# Reading a nanobody interface on ParB, side chain by side chain

A tryptophan sits in a loop of the target, just after a run of serine, alanine and glycine. That loop, with neighbouring strands and a short helix, forms the site explored here on the chromosome partitioning protein ParB from an Anaerolineales bacterium. The binder is a 120-residue nanobody.

Target sequence: MQTFTNTTDGIKRIWDVEKLWEIAGQLPIKDVPLESISNLDEVSWFGAAPDENPTCRRVADHAKRIYEANFDHPVILSSAGWVMDGMHRVCKAYLLGWSTIKAVQFNLDPEPNEIIYSQE

Starting nanobody: QVQLQESGGGLVQAGGSLRLSCAASGSTSRMNTAGWYRQAPGKQRELLASILLIGTTDYADSVKDRFTISRDNAKNTVYLQINSLKPEDTAVYYCNSLIPLGRMQVGDYWGQGTQVTVSS

Backbone model:
């Protein structure tokens, strides 16, 4: 449940968020403008598949996670600037009208903990 | 279409300085992690300096005391100040940047290069 996943060219890459934090804990924390975090304008959590549709229940579940999010930890950004952990915190900061959020960024992204290739 | 353009190269006497610029153009392209490289004739391209969106920098040992990378995110521009130039710094200098492309995809872009020639 505590994973970050990115699918590119039919290859699903999975990072364990706890292991990301073992590495990220050593990185400098900076204030980052929310306008620089492209994920706010991207589809996340949902998709076209039936088990990924944004049903009212699923939307409400994410709204609850946003409401309950705290800012005790910085957001983790990949080298390309994608959010690897903290997307609910980013959404909460947006709703609160903040201009910045605390983040760390990898210079070199950690290797995925698991790679799943598409069938055939 | 995203394009990176280097400028600021030229002929300079040993001991002199130049400021190289790399600007990204295109619709909504925003440079994220960026770097400066150089390639002298007959040699491999080498990384000189990198800078993250959040401002963290890293330098090759060979240039650490003489080169400074910086960025102006409002202008979508990255700079390399190159001081105390030596004839062995003669090379084509290239800008590189990771640029998020939506759907968590990443583009890896290079400029065409700017020539730096240091006369003895």
């Amino acid at each position: 449940m505590q994973t970050f996943t990115n699918t590119t060219d039919g290859i699903k890459r999975i990072w364990d968020v706890e292991k990301l934090w073992e590495i990220a804990g050593q990185l400098p924390i900076k204030d980052v403008p929310l306008e620089s975090i492209s994920n706010l304008d991207e589809v996340s959590w949902f998709g076209a598949a039936p088990d990924e549709n944004p049903t009212c229940r699923r939307v409400a579940d994410h709204a609850k996670r946003i409401y309950e999010a705290n800012f005790d930890h910085p957001v983790i950004l990949s080298s390309a600037g994608w959010v690897m952990d903290g997307m609910h915190r980013v959404c909460k900061a947006y709703l609160l009208g903040w201009s910045t959020i605390k983040a760390v960024q990898f210079n070199l992204d950690p290797e995925p903990n698991e790679i799943i290739y598409s069938q055939e | 279409q995203v394009q990176l353009q280097e400028s600021g190269g030229g002929l300079v006497q040993a001991g002199g300085s130049l400021r190289l610029s790399c600007a990204a153009s295109g619709s909504t392209s925003r440079m994220n992690t960026a770097g400066w490289y150089r390639q002298a004739p007959g040699k491999q391209r080498e990384l000189l300096a990198s800078i993250l969106l959040i401002g963290t920098t890293d330098y090759a040992d060979s240039v650490k005391d003489r080169f400074t990378i910086s960025r102006d995110n409002a202008k979508n521009t990255v700079y390399l100040q190159i001081n105390s130039l030596k004839p062995e710094d003669t090379a084509v200098y290239y800008c590189n940047s990771l640029i998020p492309l939506g759907r968590m995809q990443v583009g890896d872009y290079w400029g065409q290069g700017t020539q730096v020639t240091v006369s003895s």

All structures and binding effects described here are computed, not measured. Numbering runs sequentially along each chain, without an antibody scheme. Each variant carries substitutions in the binder and is compared with the reference, the best design so far.

## L53->I

Binder L53, in CDR2, lies against target S36 and hydrogen-bonds through its backbone to target Q105. What happens when its side chain is rearranged into isoleucine?

Result: The variant underperforms in silico, and its placement on the target is uncertain. Branching next to the backbone may suit this position poorly.

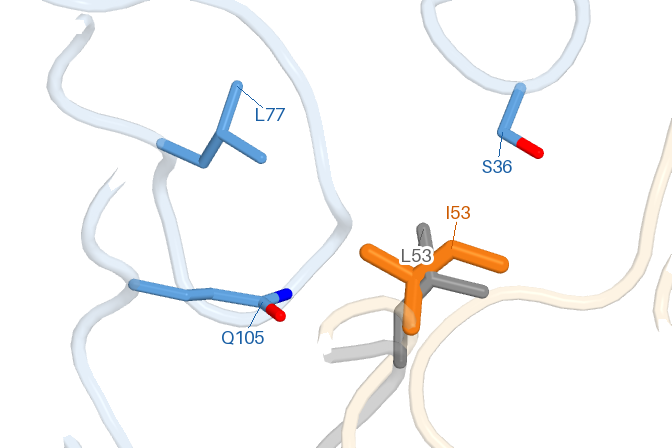
L53->I near target S36, L77 and Q105, with the old side chain gray, the new one orange and target residues blue. Here and below, any dashes link polar atoms that lie close in one sampled model; the discussion ignores those that don't recur across predictions.

## L52->K

Binder L52, also in CDR2, rests against target Q105 and N107. How does lysine fare beside these polar residues?

Result: Lysine underperforms leucine in silico and yields no reliable pose. Polar neighbours can still offer carbon surfaces, which compact leucine may cover better.

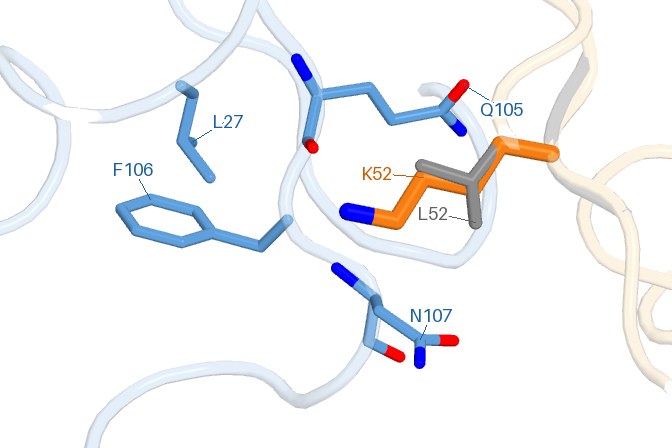
L52->K overlaid on the reference pose, with target Q105, F106 and N107.

## V106->F

In CDR3, binder V106 touches target A80. What does an aromatic ring do here?

Result: In silico, this variant underperforms. No dependable binding mode emerges, so crowding against the target loop is only a possible explanation.

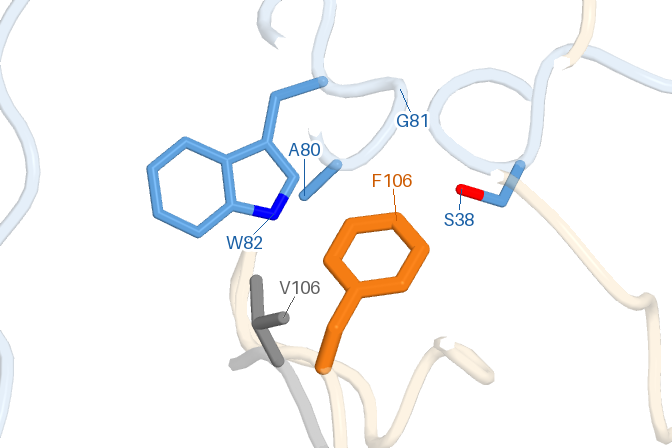
V106->F beside target A80, G81 and W82.

## T33->R

Binder T33, in CDR1, hydrogen-bonds to the backbone of target S79. What follows from a much longer, charged side chain?

Result: The variant outperforms by a wide margin in silico and becomes the reference. R33 makes a backbone-to-backbone hydrogen bond with S79, lies against S79 and target N107, and hydrogen-bonds to the N107 backbone. Binder N32 also gains contact with target G81. Arginine's reach probably lets one residue tie together two segments of the target.

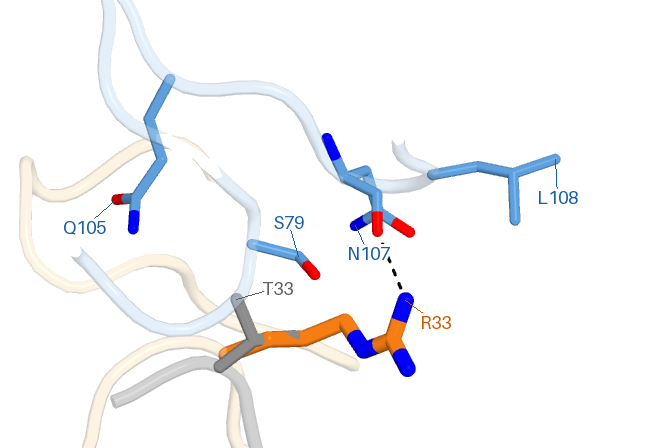
T33->R among target S79, Q105, N107 and L108.

## R30->K + Q105->R

Binder R30, in CDR1, only grazes target E35 and S36. The binder's own Q105, in CDR3, hydrogen-bonds through its backbone to target W82, the loop tryptophan. How do lysine and arginine compare?

Result: The pair outperforms in silico, and both substitutions are carried forward. K30 brushes S36, while R105 keeps the backbone bond and lies against target T8. That contact may help, but neither substitution is tested alone.

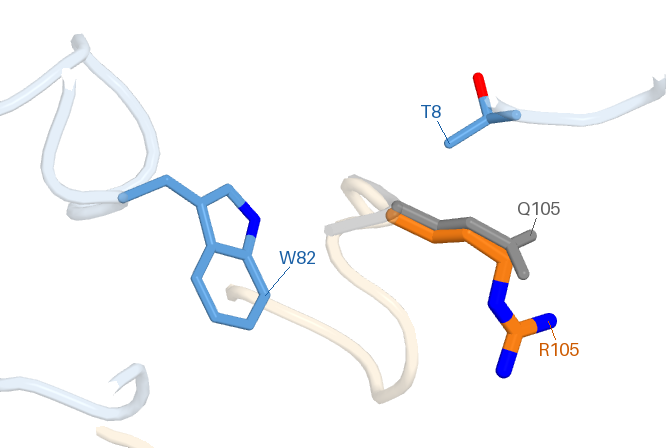
Q105->R with target T8 and W82.

## L53->V + L98->M

Binder L53 meets target S36 and Q105, while binder L98, in CDR3, covers target S79 and A80. What comes of exchanging both for other hydrophobic residues?

Result: Together they underperform in silico. V53 keeps the backbone bond to Q105 but loses S36, and M98 retains leucine's partners. Binder R33 gains a hydrogen bond to target N107, while binder P100 loses target S38. A dislike of early branching at 53 would fit the isoleucine result, though methionine may contribute.

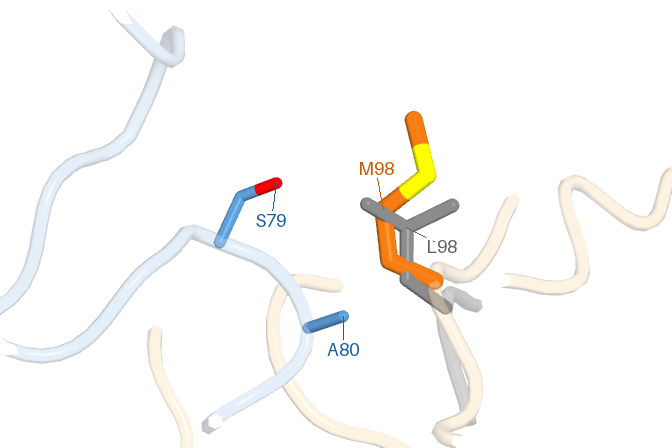
L98->M next to target S79 and A80.

## G102->R

Binder G102, in CDR3, has only marginal contact with target E42. Does a positive side chain here make a difference?

Result: Arginine outperforms glycine in silico and joins the reference. R102 still only skims E42, so the contacts do not explain the gain. Longer-range attraction to the glutamate is one possibility.

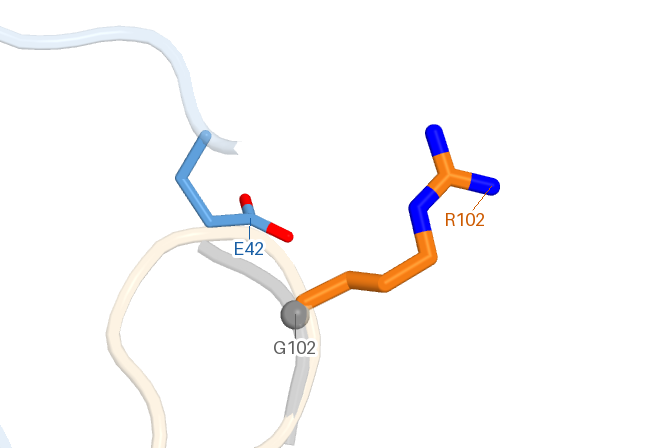
G102->R near target E42.

## S29->N

Binder S29, in CDR1, hydrogen-bonds to target S38. How does an amide compare with a hydroxyl?

Result: The two are about level in silico, and serine stays. N29 makes a hydrogen bond to the same partner, suggesting that either small polar group serves.

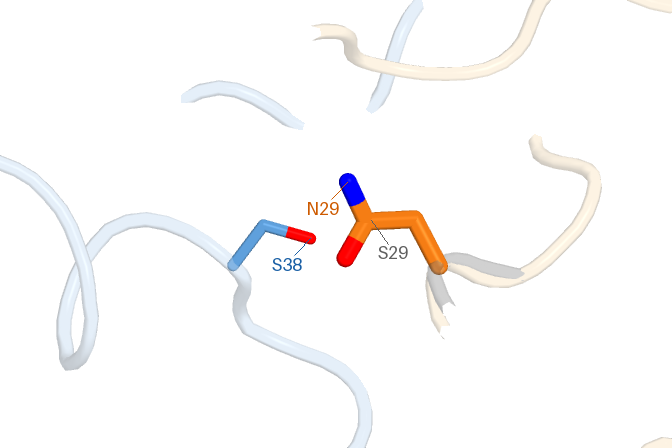
S29->N with target S38.

## L52->F + T56->I

Binder L52 now lies against target Q105, F106 and N107. Binder T56, also in CDR2, scarcely reaches target P28 and K30. What does more hydrophobic bulk do?

Result: This variant underperforms severely in silico, with no trustworthy pose. Phenylalanine may fit leucine's space poorly, but its effect cannot be separated from that of I56.

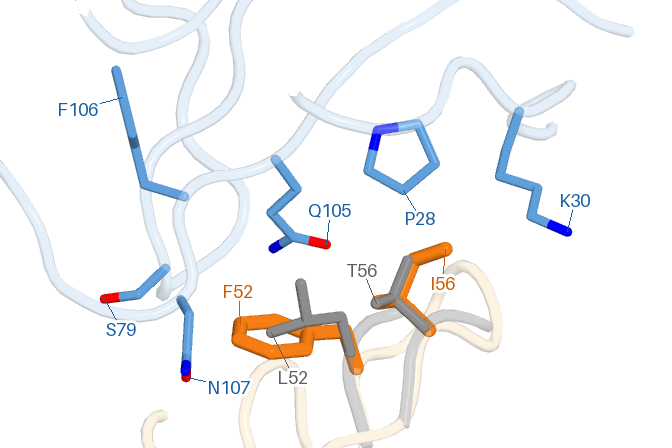
L52->F + T56->I with target P28, K30, Q105, F106 and N107.

## S50->L

Binder S50, in CDR2, hydrogen-bonds to target N107. What happens with leucine in its place?

Result: The substitution underperforms in silico. L50 makes no consistent target contact, and binder L53 loses target S36, although binder R102 gains a salt bridge to target E42. Leucine has no hydroxyl to offer the asparagine, which probably accounts for part of the decline.

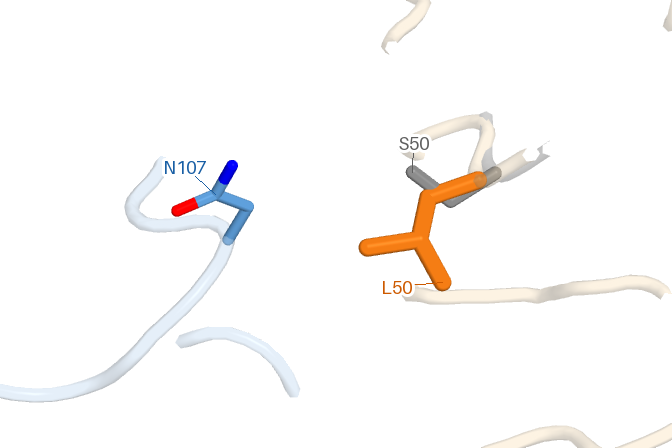
S50->L beside target N107.

## L98->N

Binder L98 covers target S79 and A80. How does a polar residue of similar size behave there?

Result: In silico, asparagine underperforms by a large margin. N98 touches A80 but loses S79. Binder L53 and P100 lose target S36 and S38 respectively, while binder R33 gains a hydrogen bond to target N107. The loop seems to favor nonpolar cover, whose removal may shift the wider interface.

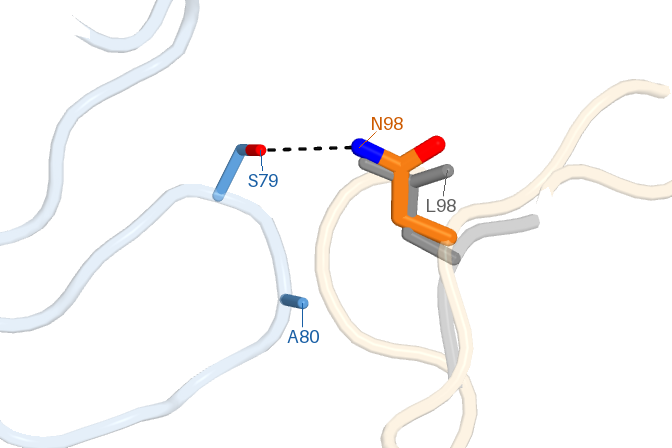
L98->N with target S79 and A80.

## I54->Q + P100->M

Binder I54, in CDR2, nestles among target K30, V32, V104 and Q105, with a backbone hydrogen bond to that glutamine. Binder P100 sits against target S38 and W82. What do two longer, flexible side chains bring?

Result: The pair underperforms heavily in silico and cannot be placed with confidence. Glutamine puts an amide beside two valines, and methionine removes proline's backbone restraint. Either could be responsible.

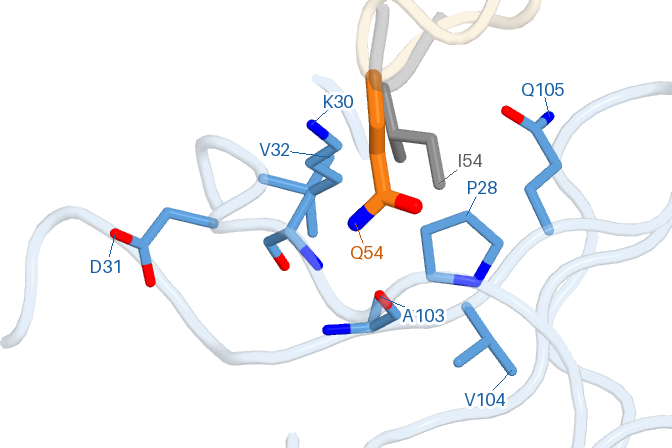
I54->Q overlaid on the reference pose, with target K30, V32, V104 and Q105.

## L101->I

Binder L101, in CDR3, makes only glancing contact with target W82. Does the branching pattern matter here?

Result: The variant roughly matches the reference in silico and is not kept. I101 remains peripheral, which may explain the tolerance. Binder R102 gains a salt bridge to target E42, while binder M104 loses a backbone hydrogen bond to W82.

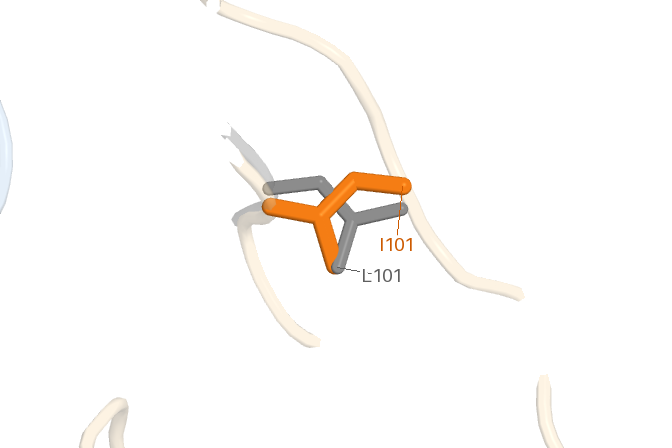
L101->I, with no target residue close enough to be drawn.

## L52->K + P100->D

Binder L52 contacts target Q105, F106 and N107, and binder P100 contacts target S38 and W82. How does the design respond to a charge at each position?

Result: It underperforms sharply in silico, and its pose is unresolved. K52 was already unfavorable alone in an earlier reference. Aspartate beside the tryptophan ring may add a penalty, but this pairing cannot establish that.

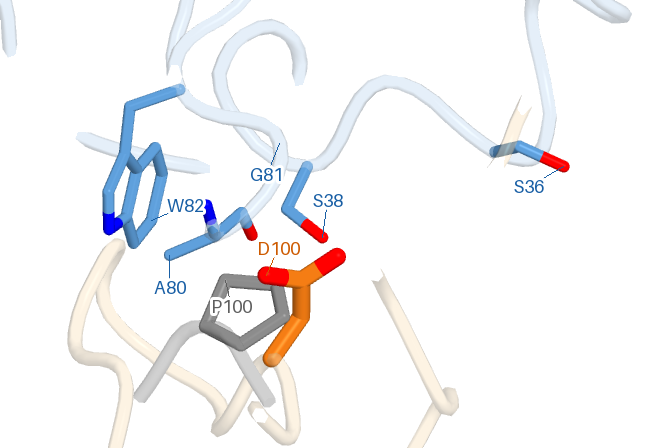
P100->D overlaid on the reference pose, with target S36, S38 and W82.

## L101->R

Binder L101 lies at the fringe of target W82. What about a positive charge here?

Result: Performance in silico is essentially unchanged, so leucine remains. R101 hardly meets W82, while neighbouring binder R102 settles against target E42 and forms a salt bridge. As with isoleucine, that bridge brings no clear gain.

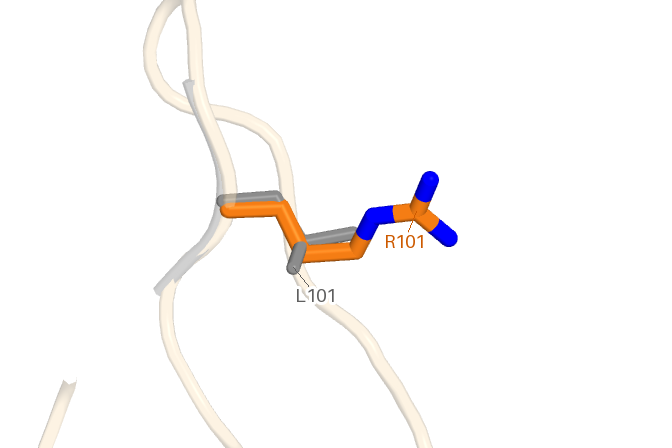
L101->R, with no target residue near enough to appear.

## N32->G

Binder N32, in CDR1, lies against target A80 and G81 and hydrogen-bonds to their backbones and to target Q105. What happens without its side chain?

Result: Glycine comes out about even in silico and is not adopted. G32 only brushes target S79 and A80. Binder I54 gains target A103, and binder M104 loses its backbone bond to target W82. The contacts do not explain this tolerance, though asparagine's bonds may merely repay the cost of shedding water.

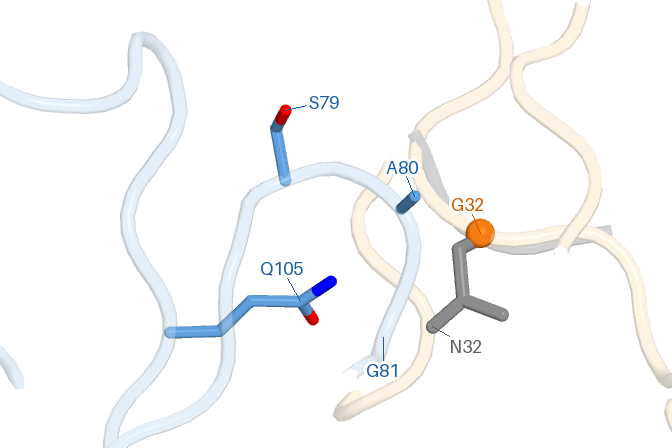
N32->G with target S79, A80, G81 and Q105.

## L52->R

Binder L52 rests on target Q105, F106 and N107. How does arginine perform against this stretch?

Result: Arginine greatly underperforms in silico. R52 keeps those partners and adds a hydrogen bond to N107. Binder T56 gains target P28 and K30, and binder R102 forms a salt bridge with target E42, but binder L53 and P100 lose target S36 and S38. As the lysine and phenylalanine variants also suggest, leucine's shape may matter more than added contacts.

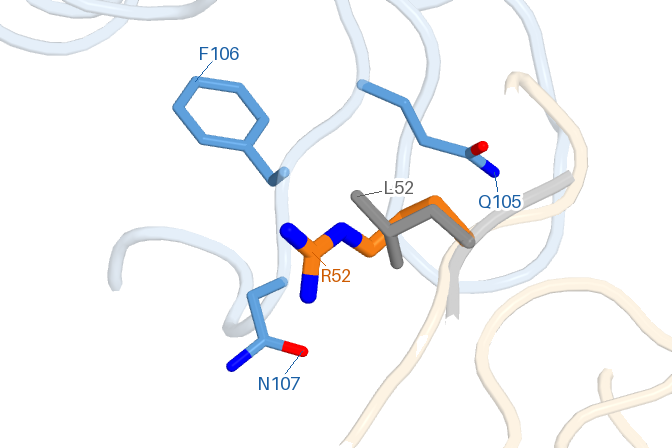
L52->R with target Q105, F106 and N107.

## The resulting design

The best design combines R30->K + T33->R + G102->R + Q105->R. It far outperforms the starting nanobody in silico, with a confidently predicted interface.

Final sequence: QVQLQESGGGLVQAGGSLRLSCAASGSTSKMNRAGWYRQAPGKQRELLASILLIGTTDYADSVKDRFTISRDNAKNTVYLQINSLKPEDTAVYYCNSLIPLRRMRVGDYWGQGTQVTVSS

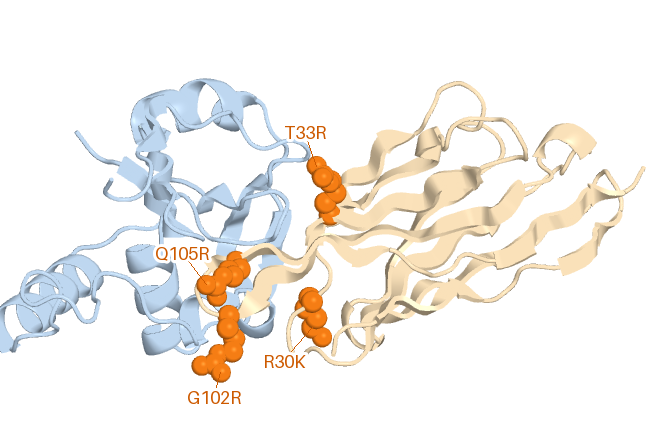
The final complex, with the target pale blue, the binder pale orange and side chains that differ from the start as orange spheres.

## What this target wants from a binder

The predictions favor arginine at binder position 33, spanning target S79 and N107, and a small hydrogen-bonding residue at 50 facing N107. In CDR2, they favor leucines at 52 and 53, with the backbones of L53 and I54 bonded to target Q105. I54 covers target V32 and V104, though it is never varied alone.

In CDR3, the modelled interface uses nonpolar side chains: L98 and V106 against target A80, and P100 and the untested M104 against target W82. Arginine is favored at 102, near target E42, and binder K30 and R105 are supported as a pair. Binder positions 29, 32 and 101 tolerate the replacements tried.

The predictions argue against long, charged or bulky residues at binder position 52, early branching at 53, leucine at 50, asparagine at 98 and phenylalanine at 106. Overall they favor preserving the close nonpolar fit, since an extra hydrogen bond or salt bridge does not by itself ensure stronger predicted binding.